# Fitting a minibinder to a Streptomyces DUF2399 domain

The site on this Streptomyces DUF2399 domain-containing protein posed a mixed chemical problem. An exposed strand edge offered backbone hydrogen bonds, while the flanking helices presented largely greasy side chains that a partner had to cover without crowding.

Target sequence: MDALASAGCVFAYHGDFDWPGIALANRVMQRYAAEPWRMSAVDYEYLATRAQLNGTPSIALIGPSSEAAWDKELAPTMDALGIALHEEAALDLLLEDLG

Starting binder, 86 residues: NNNVLLVPYEGGGLIAIKMTPKQADEYADVIAYIIAKQYKKIKKIIKKSPKLLKFYKKMAKKGLKKYLKYKNDKKIIKELKKIIND

Computed backbone of the complex, before any changes:
């Protein structure tokens, strides 16, 4: 993967919406200069709302918070809703983005 | 779809790597190796999602086609064919 980054290939990253996931996303985006891929506060709010409307059981957001380097509104939005989302919540949208 | 490599990342994330056609040709062997290596590590995760599995098979078919233009390492070809036929 470092060879492709050094070649100037464009990286995009989507990870879990939980505090360890946000910390990991900061590291991945820094390492590869990756762009956030459906990881904004607006994306999180949409996905959390969709999960609740679909009757998906809520996953509690626990542990020490982490700021998102790419979106200053994400951590406060996650704190306000208190819901964790794993990558599966967005998978249909991510695959549509790829074609 | 135009030369995108999808890499499931440990910890539950996904990386998409977008490449120009020139980059995809120049790094065809690196791309094939990544596809084959990542499938071995994470095939349970890929199989949990039929859509992700379908995309990974499509990616492996594309990677094999480009790889065969320039290379014929039987190990890489075998691993990519396993993904395609899974």
């Amino acid at each position: 993967m470092d060879a492709l980054a050094s070649a100037g290939c464009v990286f995009a990253y989507h990870g879990d919406f939980d505090w360890p996931g946000i910390a990991l996303a900061n590291r991945v985006m820094q390492r590869y200069a990756a762009e956030p891929w459906r990881m904004s506060a607006v994306d999180y709010e949409y996905l959390a709302t969709r999960a609740q409307l679909n009757g998906t059981p809520s996953i509690a957001l626990i542990g020490p918070s982490s700021e998102a380097a790419w979106d200053k509104e994400l951590a406060p939005t996650m704190d306000a809703l208190g819901i964790a989302l794993h990558e599966e919540a967005a998978l249909d949208l991510l695959l549509e983005d790829l074609g | 779809n135009n030369n995108v490599l999808l890499v499931p990342y440990e910890g539950g994330g996904l990386i998409a790597i977008k490449m120009t056609p020139k980059q995809a040709d120049e790094y065809a062997d690196v791309i094939a190796y990544i596809i084959a290596k990542q499938y071995k590590k994470i095939k349970k995760i890929i199989k949990k999602s039929p859509k992700l599995l379908k995309f990974y098979k499509k990616m492996a078919k594309k990677g094999l086609k480009k790889y065969l233009k320039y290379k014929n390492d039987k190990k890489i070809i075998k691993e990519l064919k396993k993904i395609i036929n899974d």

Every structure here was predicted, and every verdict on binding was inferred from those models rather than measured.

The binder's second strand paired with the target's strand from Val10 to His14, with its first strand and two helices packed alongside. Each mutant was built on the best design so far, the incumbent, and compared with it.

## V7W

V7W was predicted to bind more loosely than the starting design. Binder Val7, on the first strand, lay against target Met1, and tryptophan did the same. The larger ring found no new partner, although that alone did not explain the decline.

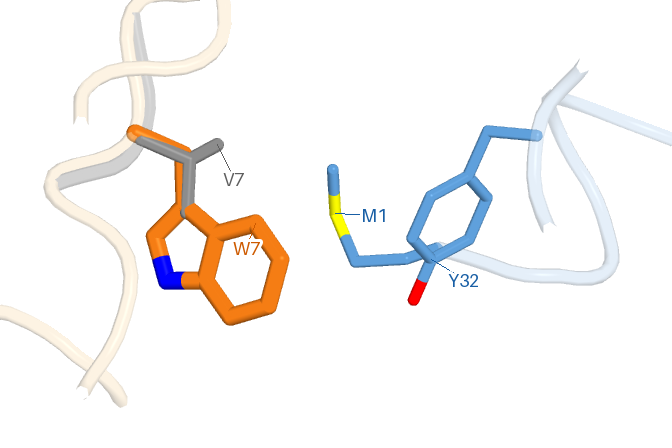
V7W beside target Met1 and Tyr32, with the old side chain gray, the new one orange and target residues blue, as in all the close-ups. Only one of the repeated predictions is pictured each time, with dashes for its possible hydrogen bonds; the text counts only contacts that most of the models share.

## K51W

For K51W, the modelled interface was far worse. Binder Lys51, in the second helix, had rested on target Leu95, whereas the mutant could not be placed reliably. A rigid indole may not fit where a flexible lysine did.

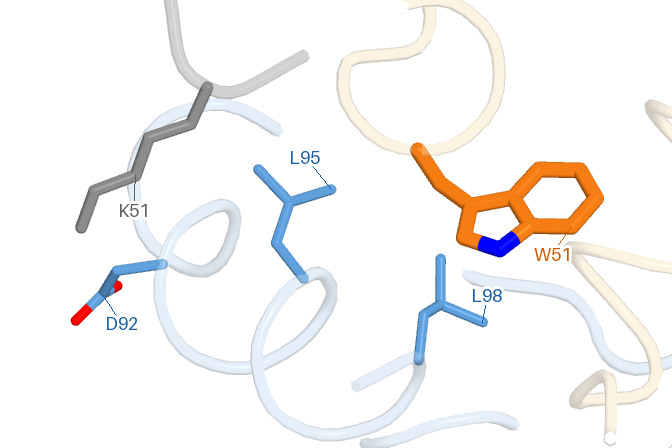
K51W laid onto the earlier design's pose, near target Asp92, Leu95 and Leu98.

## I17F/I34G

Between I17F/I34G and the incumbent, the predicted advantage lay with the incumbent. On the binder's second strand, Phe17 kept isoleucine's contacts with target Met1, Leu4 and Phe11, while glycine at first-helix position 34 gave up Met1. Binder Ile15 also lost target Phe11 and Tyr32, despite new packing elsewhere. Either ring bulk or the helix-weakening glycine could have been responsible.

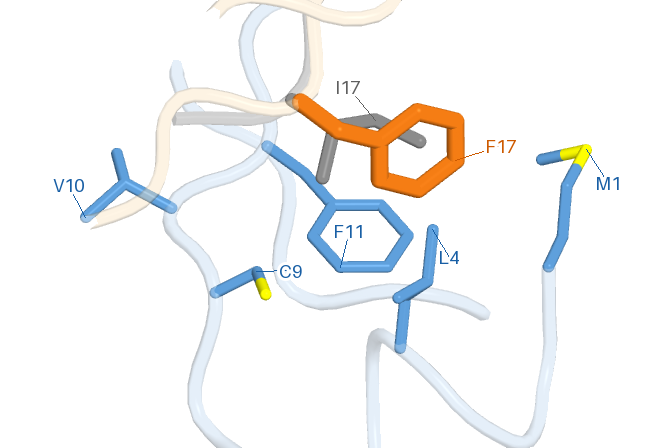
I17F among target Met1, Leu4 and Phe11.

## L14E

L14E performed better in the predictions and became the incumbent. Binder position 14, on the second strand, kept its backbone hydrogen bond to target His14, but now put a carboxylate near target Glu87, normally an unfavorable pairing. The benefit may have been indirect: binder Asn2 gained a hydrogen bond to the backbone of target Leu98, and binder Ile31 and Ile45 reached target Leu4 and Leu91.

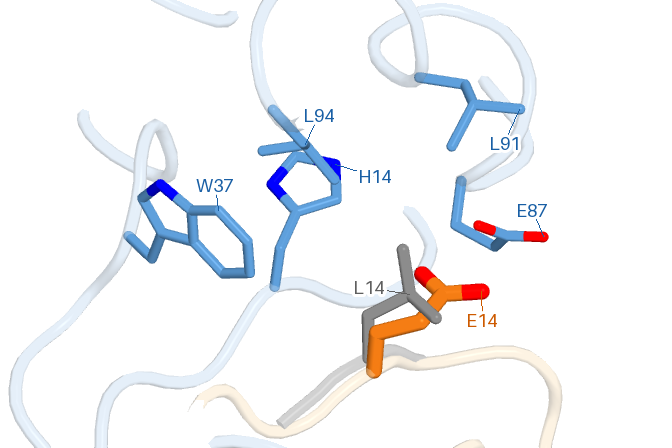
L14E near target His14, Trp37 and Glu87.

## A16F

A16F came out as a probably looser binder. Binder Ala16 paired with the backbone of target Ala12 and touched target Trp37. Phenylalanine kept both and reached target Leu98, but binder Leu6 lost Trp37 and Leu98. The ring apparently displaced a neighbor that already covered this patch.

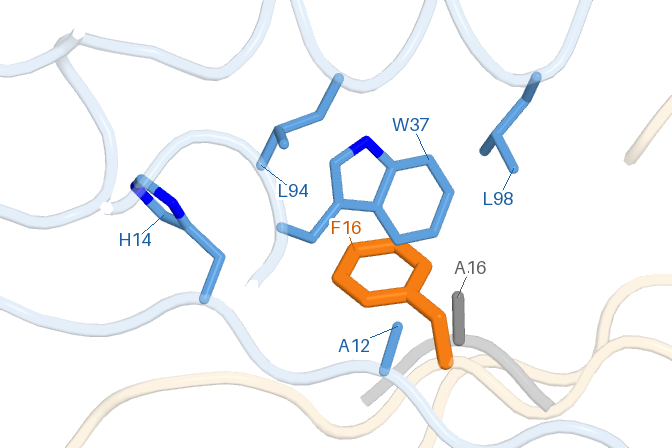
A16F beside target Ala12, Trp37 and Leu98.

## E14R/I17W

With E14R/I17W, computed binding was far worse. Binder Arg14 replaced the like-charge pairing with a salt bridge to target Glu87, and Trp17 added target Cys9 to its Leu4 and Phe11 contacts. However, binder Ile15 lost target Val28 and Tyr32, and binder Met19 lost Cys9. Bulk on the paired strand may have disturbed its seating, though neither substitution was isolated.

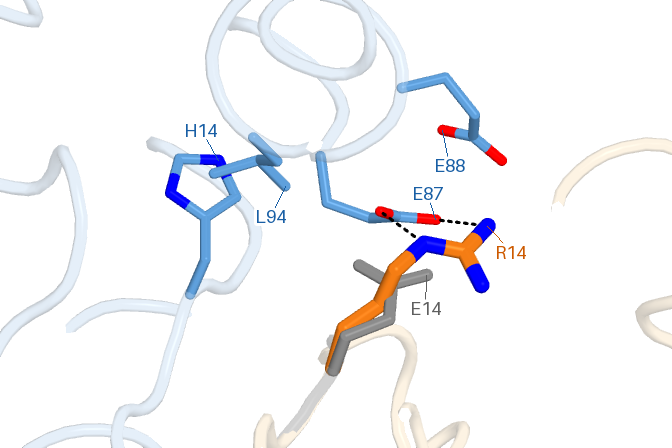
E14R near target His14 and Glu87.

## G11K

G11K and the incumbent were a predicted tie. In the loop between the binder's strands, lysine only grazed target Asp16 and Leu24, as glycine had. Neighboring binder Gly12 gained a backbone hydrogen bond to Asp16, without evident benefit, and the substitution was not kept.

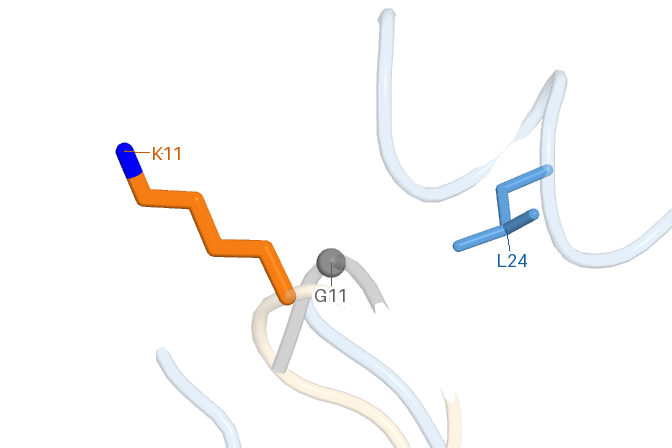
G11K near target Leu24.

## M19K/Q23F

M19K/Q23F performed far worse in the modelling, yielding no trustworthy binding arrangement. Binder Met19, on the second strand, and Gln23, in the first helix, had both covered target Cys9, and Gln23 had hydrogen-bonded to the backbone of target Ala7. Adding a charge while removing that polar anchor plausibly unsettled this end of the interface.

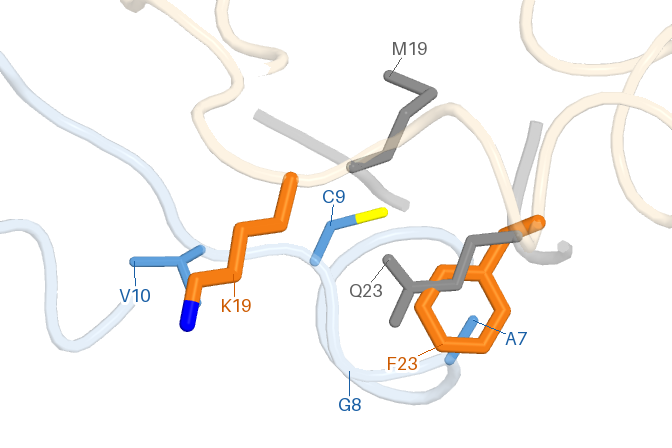
M19K and Q23F near target Ala7, Gly8, Cys9 and Val10.

## E14Y/Q23F

E14Y/Q23F was expected to bind much more loosely. Binder Tyr14 kept the backbone pairing and leaned on target Glu87 and Leu91. Phe23 touched target Leu4, Ala7 and Cys9 but could not make glutamine's hydrogen bond, and binder Tyr27 lost Leu4. Both mutants carrying Q23F fared badly, casting suspicion on it without isolating it.

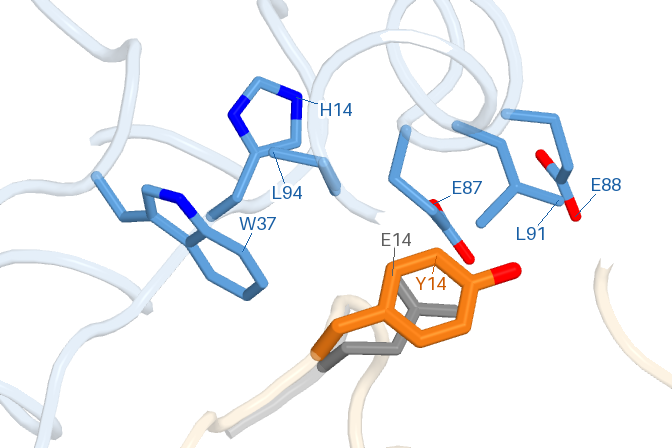
E14Y among target His14, Glu87 and Leu91.

## I45L/K48R

For I45L/K48R, modelled binding was essentially unchanged. In the binder's first helix, position 45 moved from target Leu91 to Leu95, and Arg48 lay on Leu95 as lysine had. Both substitutions conserved the chemistry, and neither was kept.

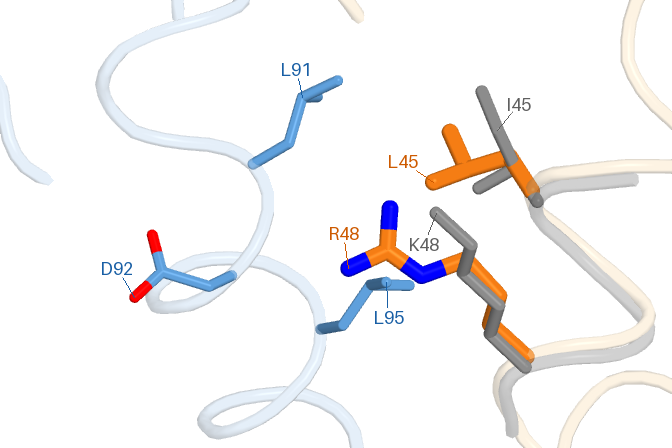
I45L and K48R facing target Leu91, Asp92 and Leu95.

## I45L

I45L alone also drew level with the incumbent in the predictions. Binder Leu45 stayed on target Leu91, while binder Lys48 slipped off target Leu95. This patch seemed indifferent to the branching of the side chain, and isoleucine stayed.

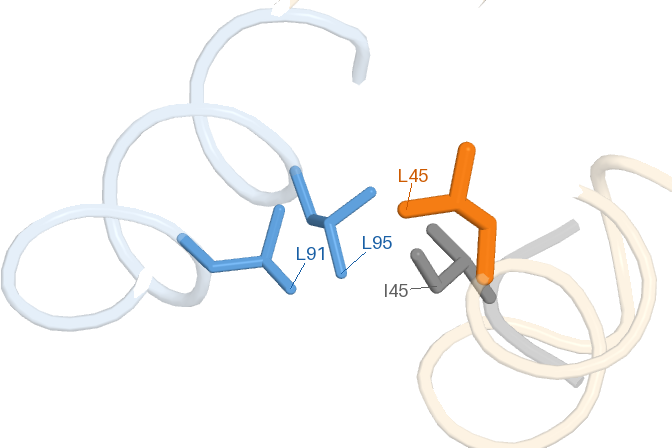
I45L beside target Leu91 and Leu95.

## P8R

P8R was predicted to outperform the incumbent and replaced it. Binder Pro8, on the first strand, had made no persistent target contact, whereas arginine formed a salt bridge with target Glu87. Binder Tyr9 and Ile34 also picked up target Tyr32 and Met1. Charge complementarity probably helped, as might removing proline from a strand.

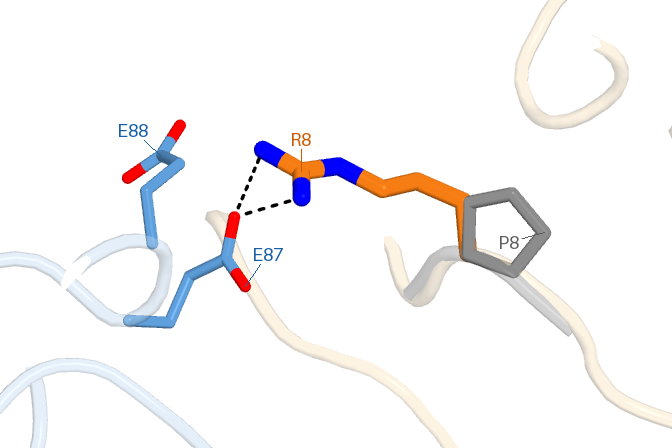
P8R near target Glu87 and Glu88.

## G13F

G13F looked far looser in the models. Binder Gly13, on the second strand, had only brushed target Tyr13, His14, Gly15 and Glu87. Phenylalanine packed against target Tyr13 and Leu24, but binder Tyr9 lost target Tyr13 and Val28, and binder Val7 lost target Met1. The ring seemed to compete for space with the first strand.

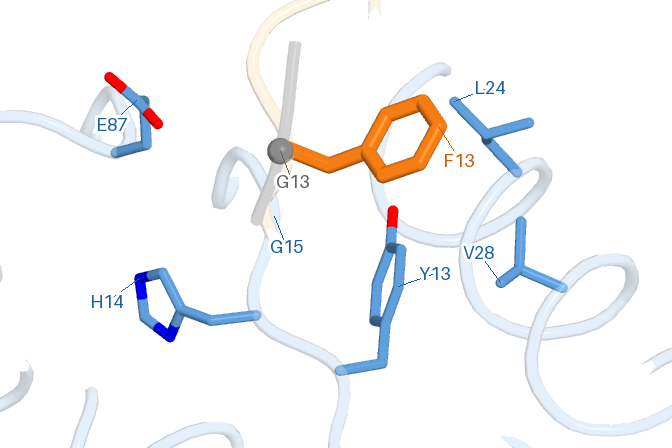
G13F among target Tyr13, His14, Leu24 and Val28.

## E14A

For E14A, predicted binding was about the same, so glutamate stayed. Binder Ala14 retained the backbone bond to target His14 and removed the like charge near target Glu87. With Arg8 present, the carboxylate was apparently neither needed nor costly.

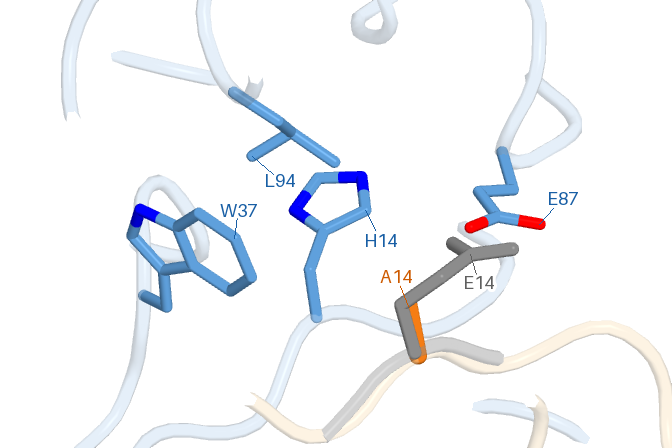
E14A near target His14 and Glu87.

## E14L/K18Y

E14L/K18Y held the predicted advantage and became the incumbent. The restored binder Leu14 packed against target Glu87. Farther along the strand, Tyr18 kept lysine's backbone bond to target Val10 and added side-chain packing on it, as suits a strand-favoring aromatic. Leucine had earlier trailed glutamate, which points toward Tyr18, but Arg8 had since changed the surroundings and the credit could not be divided.

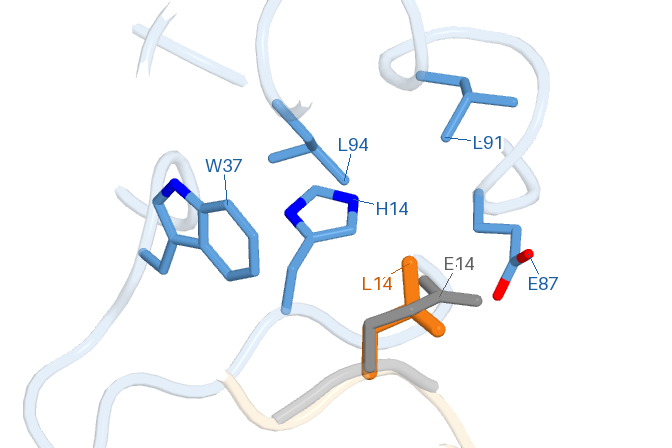
E14L near target His14, Trp37 and Glu87.

## L6K

L6K performed far worse by prediction. On the binder's first strand, lysine still touched target Trp37 and Leu98, as leucine had, but brought a charge into a hydrophobic patch, probably at a high cost in desolvation. Binder Ile15 and Met19 also lost target Tyr32 and Cys9.

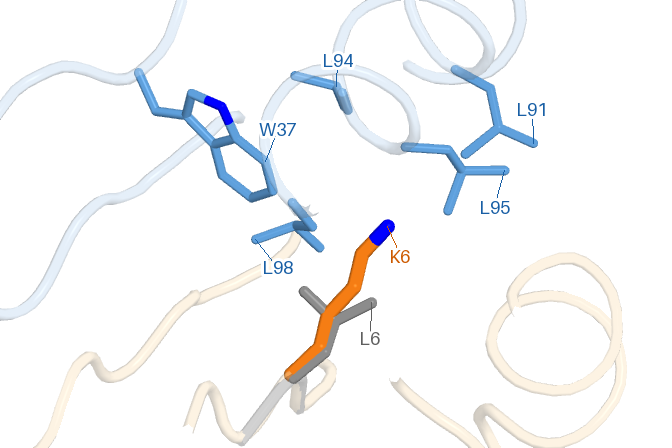
L6K among target Trp37, Leu94 and Leu98.

## R8L/E10Y

R8L/E10Y was expected to be much looser than the incumbent. Binder position 8 exchanged its salt bridge to target Glu87 for packing on target Met1. Loop position 10, previously without a stable contact, now reached target Met1, Val28 and the backbone of Tyr13. Binder Val7 moved from Met1 to target Leu98, and binder Leu6 lost target Trp37 and Leu98. This suggested that the pair had shifted the first strand out of register.

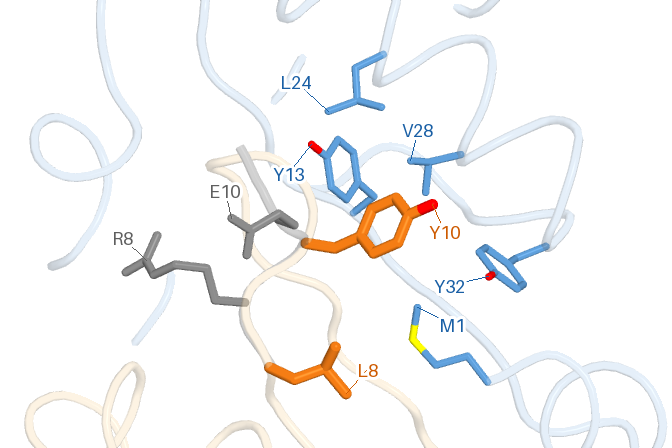
R8L and E10Y near target Met1, Tyr13 and Val28, with the old binder laid onto the new pose.

## I15A

For I15A, the computed interface was worse. From the middle of the paired strand, binder Ile15 had contacted target Met1, Phe11, Tyr13, Val28 and Tyr32. Alanine merely skimmed target Ala12 and Tyr13, probably leaving this hydrophobic pocket underfilled.

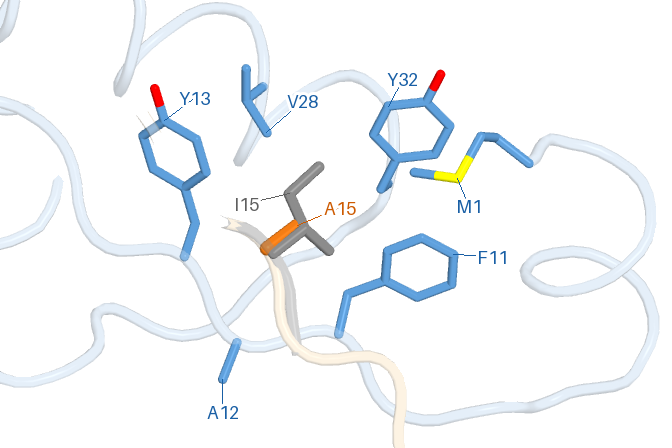
I15A among target Met1, Phe11, Tyr13, Val28 and Tyr32.

## What this target wants

The best design was the E14L/K18Y mutant, which differed from the start only by P8R/K18Y. It had a confidently modelled interface and was predicted to bind far better than the starting design.

Final sequence: NNNVLLVRYEGGGLIAIYMTPKQADEYADVIAYIIAKQYKKIKKIIKKSPKLLKFYKKMAKKGLKKYLKYKNDKKIIKELKKIIND

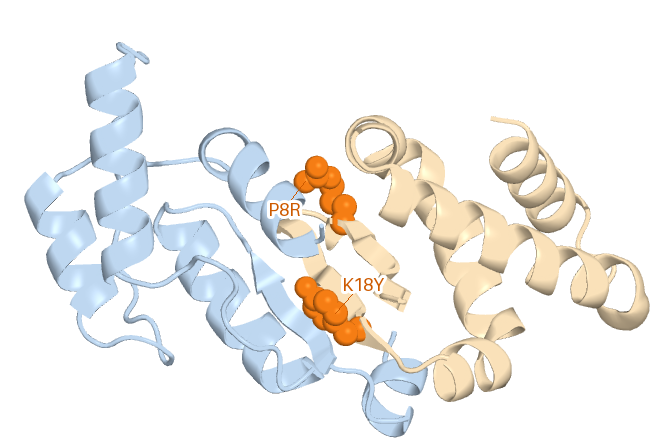
The final complex, with the target pale blue, the binder pale orange and side chains that differ from the start as orange spheres.

The predictions favored a binder strand paired through positions 14, 16 and 18 with target His14, Ala12 and Val10. Along it, they preferred no side chain at 13, a pocket-filling isoleucine at 15 and a small residue at 16. The best design also kept Ile17 and carried Tyr18, while position 14 accepted leucine, glutamate or alanine, depending on context.

On the first strand, the models favored hydrophobic Leu6 against target Trp37 and Leu98, compact Val7 on target Met1, and Arg8 reaching target Glu87. They also supported retaining binder Met19 and the hydrogen-bonding Gln23 near target Cys9 and Ala7, although these were never changed singly. Binder positions 11, 45 and 48 tolerated the changes tried.

The predictions argued against a charge at binder position 6 and against large rings at 7, 13, 16 and 51. New contacts tended not to pay when they displaced packing that was already in place.